User: What is the target, and where does the binder sit on it?

Reply: It is a bacterial carrier domain-containing protein. The site spans helices and neighbouring loops, with a mix of hydrophobic, polar and charged side chains. All structures and binding outcomes here are computed predictions rather than measurements.

User: The target sequence is: MRPQSEDELADLIINWVRENKQTNGSTPVAINRETDLLKSGLLDSFGFIDLIVFIESHNGFKVELTDVDPEEFSVVRGLSRIVMRNHE

The starting binder, a 92-residue miniprotein, is: SILAPLFFFMKPENSGALVRPEKDGKGKLYVITDDAKLYAADVSLDDYKTADAFIDAVMKVLGVKDKSEIKLDDDNGFYYYDDDGNKYRYNN

Folding the sequences together gives this model.
Amino acid sequence: MRPQSEDELADLIINWVRENKQTNGSTPVAINRETDLLKSGLLDSFGFIDLIVFIESHNGFKVELTDVDPEEFSVVRGLSRIVMRNHE
Amino acid sequence: SILAPLFFFMKPENSGALVRPEKDGKGKLYVITDDAKLYAADVSLDDYKTADAFIDAVMKVLGVKDKSEIKLDDDNGFYYYDDDGNKYRYNN
């Protein structure tokens, strides 16, 4: 189902990262809307690009990264906001 | 036929790149680093039709003058995605 809000997209992103990130069997790393996916080391740049493509394929619109806040584009909440603003 | 934007993975391991085609032979190049920096530039289709042209475009965006600082390896060459999001590798 195509996400209709920032919160739904944020949940989609979080679930995707959990499915594509293997923990080493210790305490699971908490991933929430304030998590920076790159600075935390959860994704490298390759993995972040894979996430962008997943978002485009899943909700059927292009992710525009022009004029984005460089401190927010890799944070779950910030990425969700960027994606949804180009839809509304 | 190409089903998705051409993607390019680079060395050093702290960066990756995405080309988004637009109309009339134009596109947007994004370079993303592991330390969460984003670089963007307007490009023409010639800048992403071949590996050499793509590397030249990335060098301009990053301000790099030596091609050896940007290097494809066998595992991180060109990729494309189909409409379902499946990842396929281009060979050089």

Every mutation is in the binder, and each mutant is compared with the working design, the best so far. Take Leu18Phe + Arg20Gln, on the second strand. Leu18 grazes target Ile49 and Ile52. Arg20 forms a salt bridge with target Glu56, hydrogen-bonds to the Val63 backbone and lies against the like-charged Lys62. Is this pair predicted to be beneficial?

Reply: Yes, and it becomes the working design. Phe18 packs against both isoleucines, while Gln20 hydrogen-bonds to target Glu56 and keeps the other contacts. Fuller hydrophobic packing and relief of charge repulsion could each contribute.

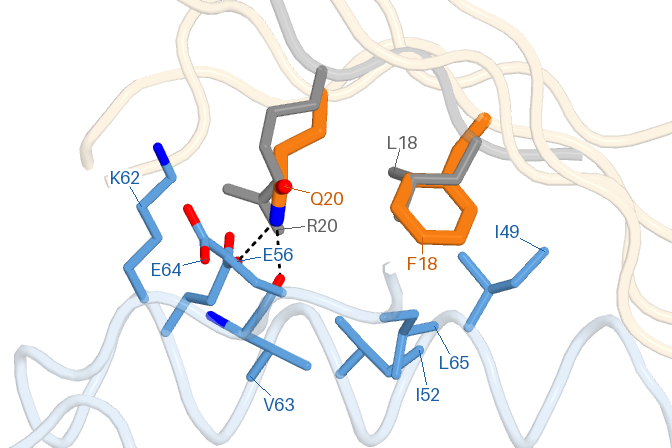
Leu18Phe + Arg20Gln near target Ile49, Ile52, Glu56 and Lys62, with old side chains gray, new ones orange and target residues blue. These views use one predicted model apiece and draw its polar contacts as dashes; the text follows the consensus of the predictions, so the two can differ.

User: In and just after the first strand, Pro5 and Phe7 have no steady contact, and Phe9 brushes target Phe46. Which way does Pro5Val + Phe7Lys + Phe9Arg shift predicted affinity?

Reply: Upward, so all three are kept. Val5 packs on target Ile49, Lys7 lies against Phe46 and pairs with Asp50, and Arg9 finds no steady partner. Binder Tyr81 and Lys87 lose their bonds to target Asp50, while binder Asn14 and Ser15 gain contacts. Lysine plausibly suits a spot with both a ring and an acid, but no mutation can be credited alone.

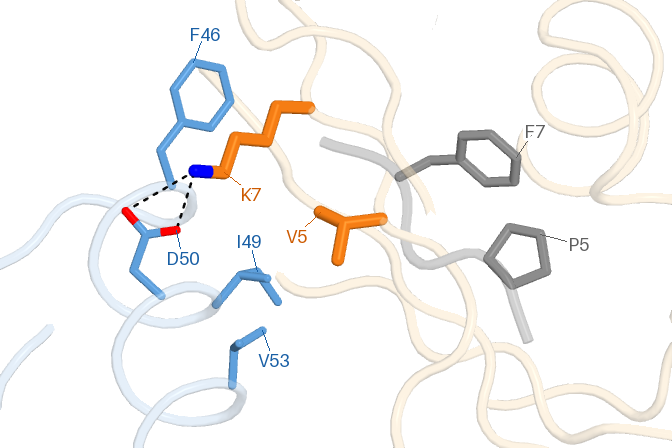
Phe7Lys and Pro5Val near target Phe46, Ile49 and Asp50, with the old binder laid onto the new pose.

User: Asp35, in a loop, only skims target Lys39. Would Asp35Ser be expected to raise or lower binding?

Reply: Raise it, most likely, and it is carried forward. Ser35 is just as marginal a contact, so the contacts do not explain the gain.

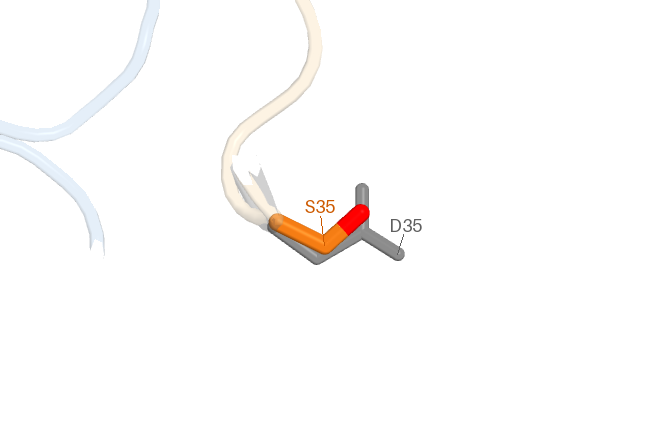
Asp35Ser, with no target residue close enough to draw.

User: With Ser35 skimming target Lys39, what is the predicted impact of Ser35Ala?

Reply: Binding strength is about the same, so serine stays. Alanine also hardly reaches the target. Shedding the aspartate may matter more than gaining a hydroxyl.

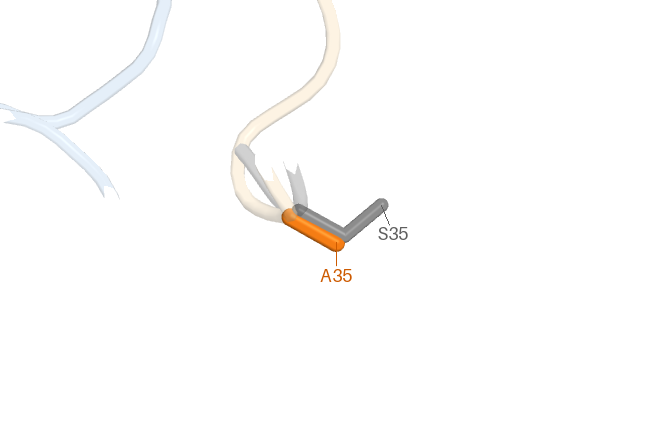
Ser35Ala, with no target residue near enough to show.

User: Phe18 now packs against target Ile49, Ile52 and Leu65. Is Phe18Tyr predicted to help?

Reply: No, it is inconsequential, and Phe18 stays. Tyr18 keeps the isoleucines but not Leu65. Binder Tyr30 trades packing on target Thr66 for a hydrogen bond, and binder Pro21 and Lys28 lose contacts. The shared aromatic ring probably does the work.

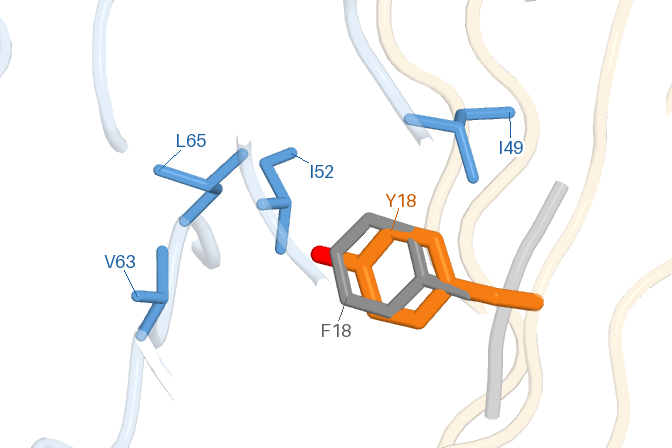
Phe18Tyr beside target Ile49, Ile52 and Leu65.

User: Ser15, on the second strand, hydrogen-bonds through its backbone to target Ser45. Where does Ser15Tyr move predicted affinity?

Reply: In neither direction, so it is not kept. Tyr15 makes the same bond, and binder Asn14 gains one to target Asp44. A backbone contact presumably depends little on the side chain.

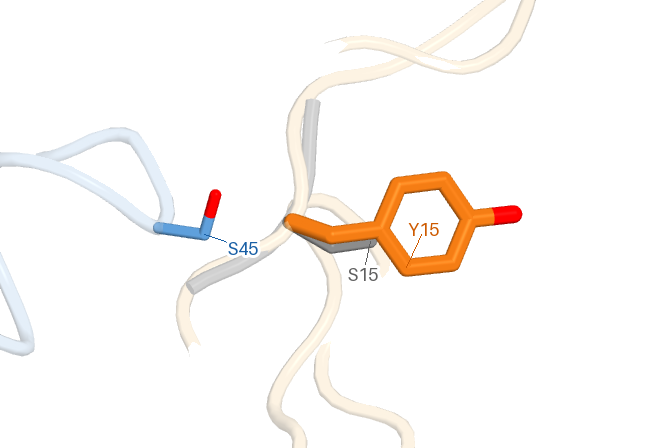
Ser15Tyr beside target Ser45.

User: Loop residue Asp34 hydrogen-bonds to the side chain and backbone of target Ser45 and rests against the like-charged Asp44. Should Asp34Thr raise or lower binding?

Reply: Neither, in the prediction, and Asp34 stays. Threonine preserves the bonds and packing without the repulsion, and binder Asn14 and Gly16 gain hydrogen bonds. Bonding to target Ser45 seems to count for more than charge here.

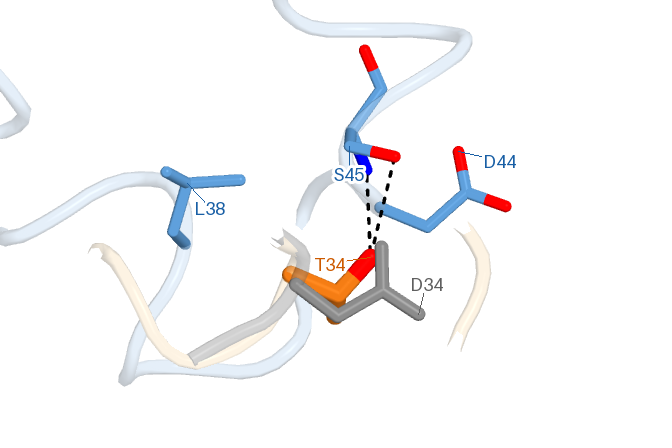
Asp34Thr near target Leu38, Asp44 and Ser45.

User: Thr50 sits in a loop with no steady target contact. What does Thr50Ser do to predicted binding strength?

Reply: It increases, and this mutant becomes the working design. Ser50 has no steady contact either, so the interface offers no explanation.

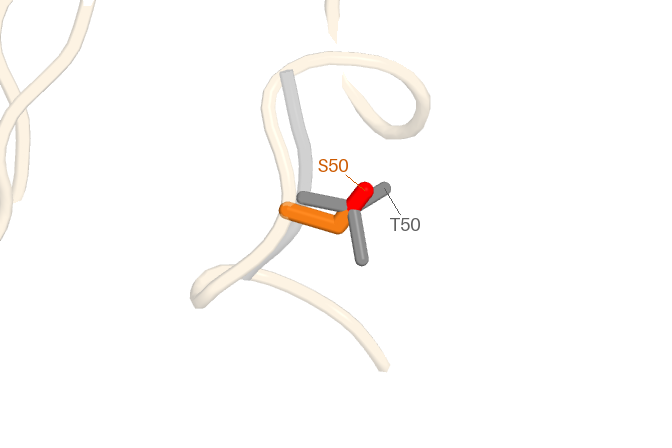
Thr50Ser, with no target residue within drawing range.

User: Tyr30, on the third strand, packs on target Leu65 and Thr66, and Lys37, on the fourth, grazes target Phe73. Is Tyr30Leu + Lys37Thr predicted to be beneficial?

Reply: No, it is strongly detrimental and is discarded. Leu30 only brushes target Leu65, Thr37 remains marginal, and binder Phe18 loses Leu65 too. Removing the broad ring is a plausible cause, though the pair does not isolate it.

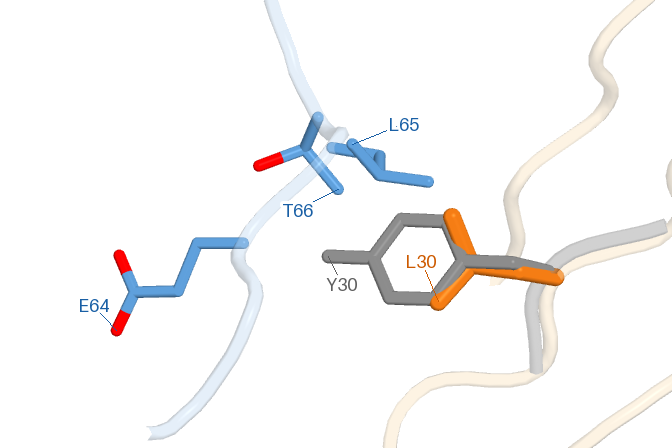
Tyr30Leu near target Glu64, Leu65 and Thr66.

User: Starting again from Tyr30 against target Leu65 and Thr66, which way does Tyr30Arg alone shift predicted affinity?

Reply: Sharply downward, so Tyr30 stays. The mutant cannot be placed on the target with confidence, leaving its contacts unknown. A flexible, charged chain probably cannot replace a flat ring on this surface.

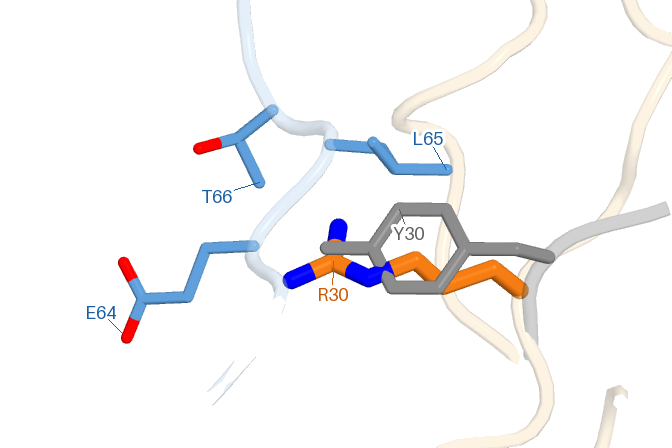
Tyr30Arg laid onto the earlier design's pose, near target Glu64, Leu65 and Thr66.

User: Loop residue Asn14 packs on target Phe46 and bonds through its backbone to Ser45. Would Asn14Met be expected to raise or lower binding?

Reply: Lower it, most likely, so it is dropped. Met14 keeps both contacts and adds target Asp44, as does binder Asp34. However, binder Arg9, which by now rests on target Phe46, loses that contact. A longer side chain may disturb this loop.

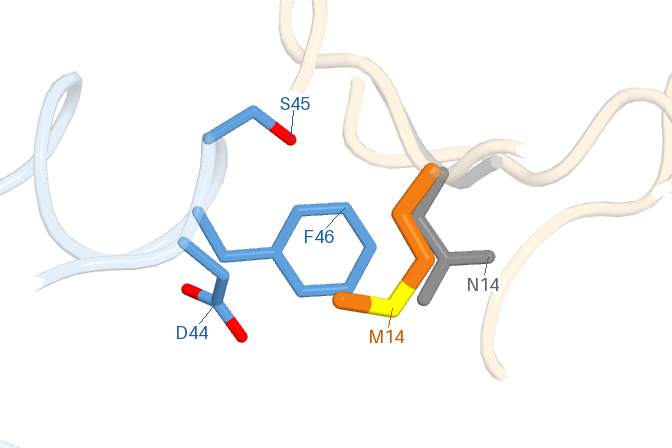
Asn14Met near target Asp44, Ser45 and Phe46.

User: Ser15 now just brushes target Ser45 and Phe46, Gln20 engages target Glu56, Lys62 and Val63, and Tyr30 covers target Leu65 and Thr66. What is the predicted impact of Ser15Tyr + Gln20Tyr + Tyr30Leu?

Reply: Binding strength falls greatly, and the mutant is set aside. Tyr15 makes a backbone bond to target Ser45, Tyr20 trades glutamine's contacts for packing on Glu64, and Leu30 keeps only Leu65, which binder Phe18 loses. Since Ser15Tyr alone is neutral in an earlier design, suspicion falls on the other two.

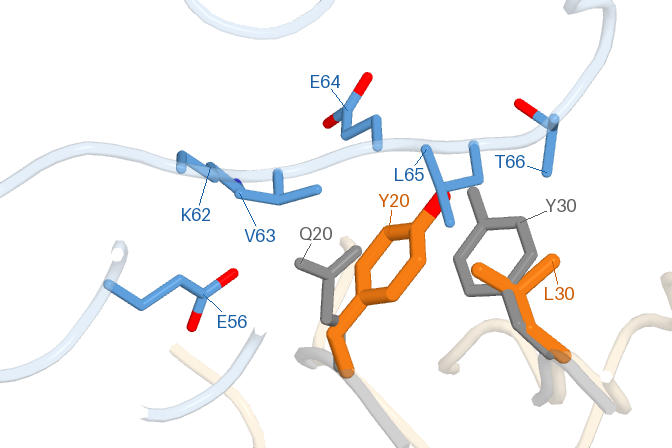
Gln20Tyr and Tyr30Leu near target Glu56, Lys62, Glu64, Leu65 and Thr66.

User: Ser15 is marginal, and Phe18 lies on target Ile49, Ile52 and Leu65. Is Ser15Ala + Phe18Ala predicted to help?

Reply: No, it is detrimental and is not kept. Ala15 makes a backbone bond to target Ser45, but Ala18 hardly reaches Ile49, and binder Arg9 loses target Phe46. Uncovering the hydrophobic patch is the likelier cause, though it is not isolated.

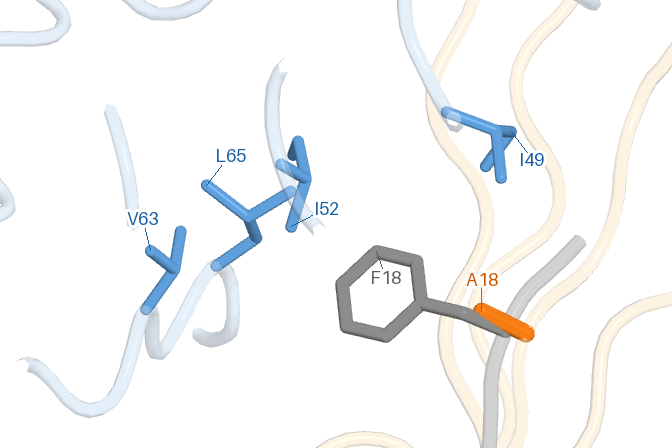
Phe18Ala near target Ile49, Ile52 and Leu65.

User: Lys7 pairs with target Asp50, both it and Asn14 pack on target Phe46, and the Asn14 backbone bonds to target Ser45. Where does Lys7Gln + Asn14Lys move predicted affinity?

Reply: Far downward, so the working design stands. Gln7 keeps target Phe46 but loses the salt bridge, while Lys14 keeps its contacts and forms a bridge to Asp44. Binder Ile2, Arg9 and Phe18 lose packing on target Glu56, Phe46 and Leu65, respectively. The new charge pair evidently does not compensate, and either mutation could be responsible.

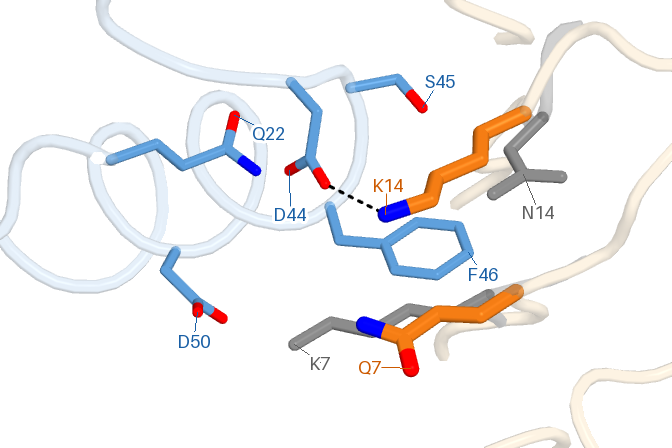
Lys7Gln + Asn14Lys near target Asp44, Ser45, Phe46 and Asp50.

User: Given Lys7's contacts with target Phe46 and Asp50, should Lys7Arg raise or lower binding?

Reply: It is predicted to lower it, so lysine stays. Arg7 retains both contacts, yet binder Arg9 loses target Phe46 and binder Phe18 loses target Leu65. Charge alone seems insufficient, and the bulkier tip may shift the fit.

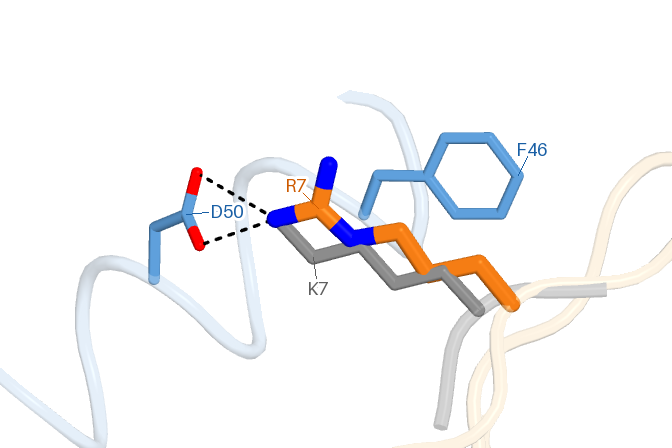
Lys7Arg beside target Phe46 and Asp50.

User: Ser1, at the binder's N-terminus, grazes target Glu56. How does Ser1Tyr affect predicted binding strength?

Reply: It decreases, and Ser1 stays. Tyr1 makes the same glancing contact, leaving the loss unexplained.

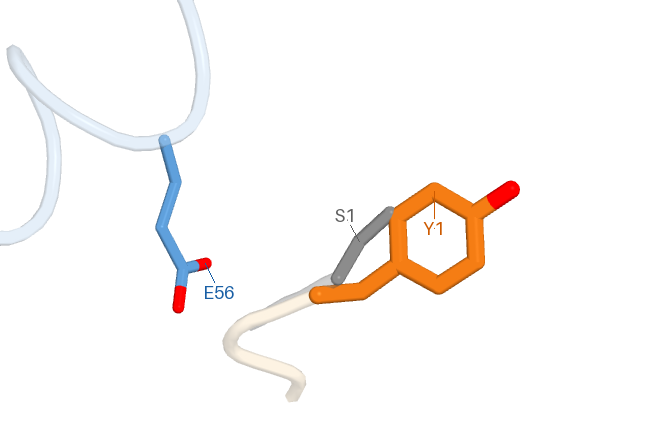
Ser1Tyr near target Glu56.

User: Binder Leu38, on the fourth strand, packs on target Leu65 and Phe73. Is Leu38Asp predicted to be beneficial?

Reply: No, it is detrimental and is discarded. Asp38 keeps only target Phe73, although binder Tyr30 and Ile32 pick up contacts nearby. Placing a carboxylate against hydrophobic side chains probably costs more than those return.

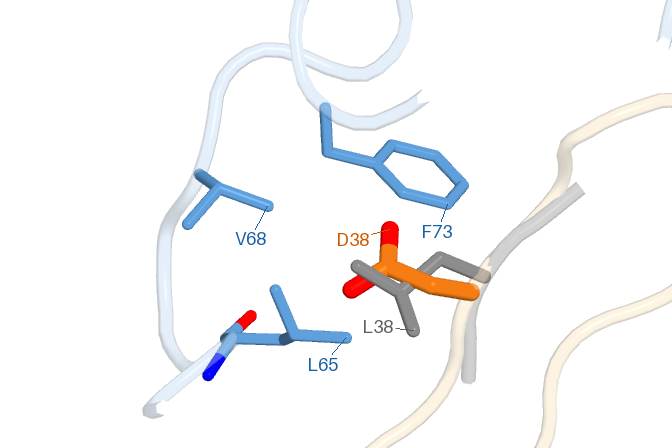
Binder Leu38Asp near target Leu65, Val68 and Phe73.

User: Ser15 skims target Ser45 and Phe46, while Gln20 hydrogen-bonds to target Glu56 and Val63 and packs on Lys62. Which way does Ser15Ile + Gln20Gly shift predicted affinity?

Reply: Downward, so it is not kept. Ile15 makes a backbone bond to target Ser45, and binder Asn14 and Asp34 gain contacts with target Asp44, but Gly20 has no steady partner. Losing glutamine's hydrogen bonds is the likelier reason, though position 15 may contribute.

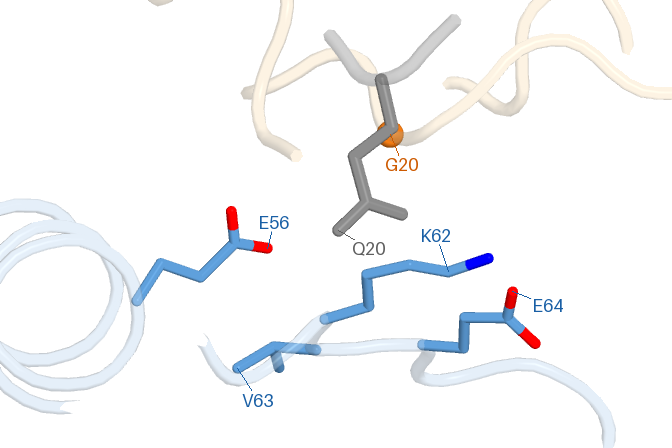
Gln20Gly near target Glu56, Lys62 and Val63.

User: Which design is best overall?

Reply: The one carrying Pro5Val + Phe7Lys + Phe9Arg + Leu18Phe + Arg20Gln + Asp35Ser + Thr50Ser. It is predicted to bind far better than the starting binder, with a confidently modelled interface.

Its sequence is: SILAVLKFRMKPENSGAFVQPEKDGKGKLYVITDSAKLYAADVSLDDYKSADAFIDAVMKVLGVKDKSEIKLDDDNGFYYYDDDGNKYRYNN

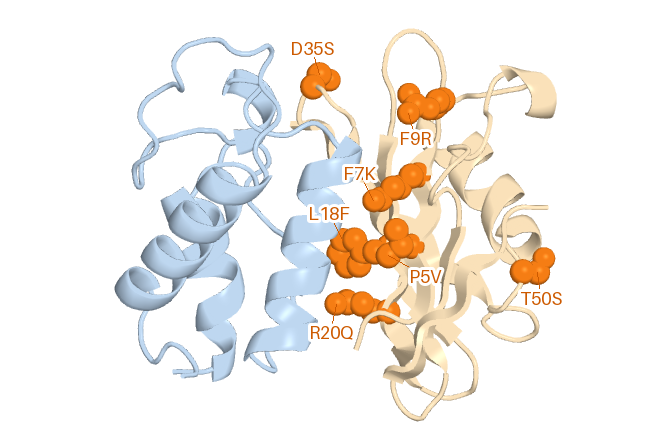
The final complex, with the target pale blue, the binder pale orange and side chains that differ from the start as orange spheres.

User: What does this target want from a binder?

Reply: The predictions favor hydrophobic cover at the centre: an aromatic ring at binder position 18 over target Ile49 and Ile52, tyrosine at 30 over target Leu65 and Thr66, and leucine at 38 against target Leu65 and Phe73. Binder Ile2, Val5, Ile32 and Ala36 extend that packing, though none is tested alone.

Around it, they favor lysine at binder position 7 for target Phe46 and Asp50, glutamine at 20 for target Glu56 and the Val63 backbone, and asparagine at 14 with a hydrogen-bonding aspartate or threonine at 34 beside target Ser45. Serine or alanine at 35 and serine at 50 are also favored, for reasons the contacts do not reveal.

They disfavor charge at binder positions 30 and 38 and bulkier replacements at 1, 7 and 14. Mutants that shrink the rings at 18 or 30, or replace Gln20 with tyrosine or glycine, also fare worse, though always alongside other mutations.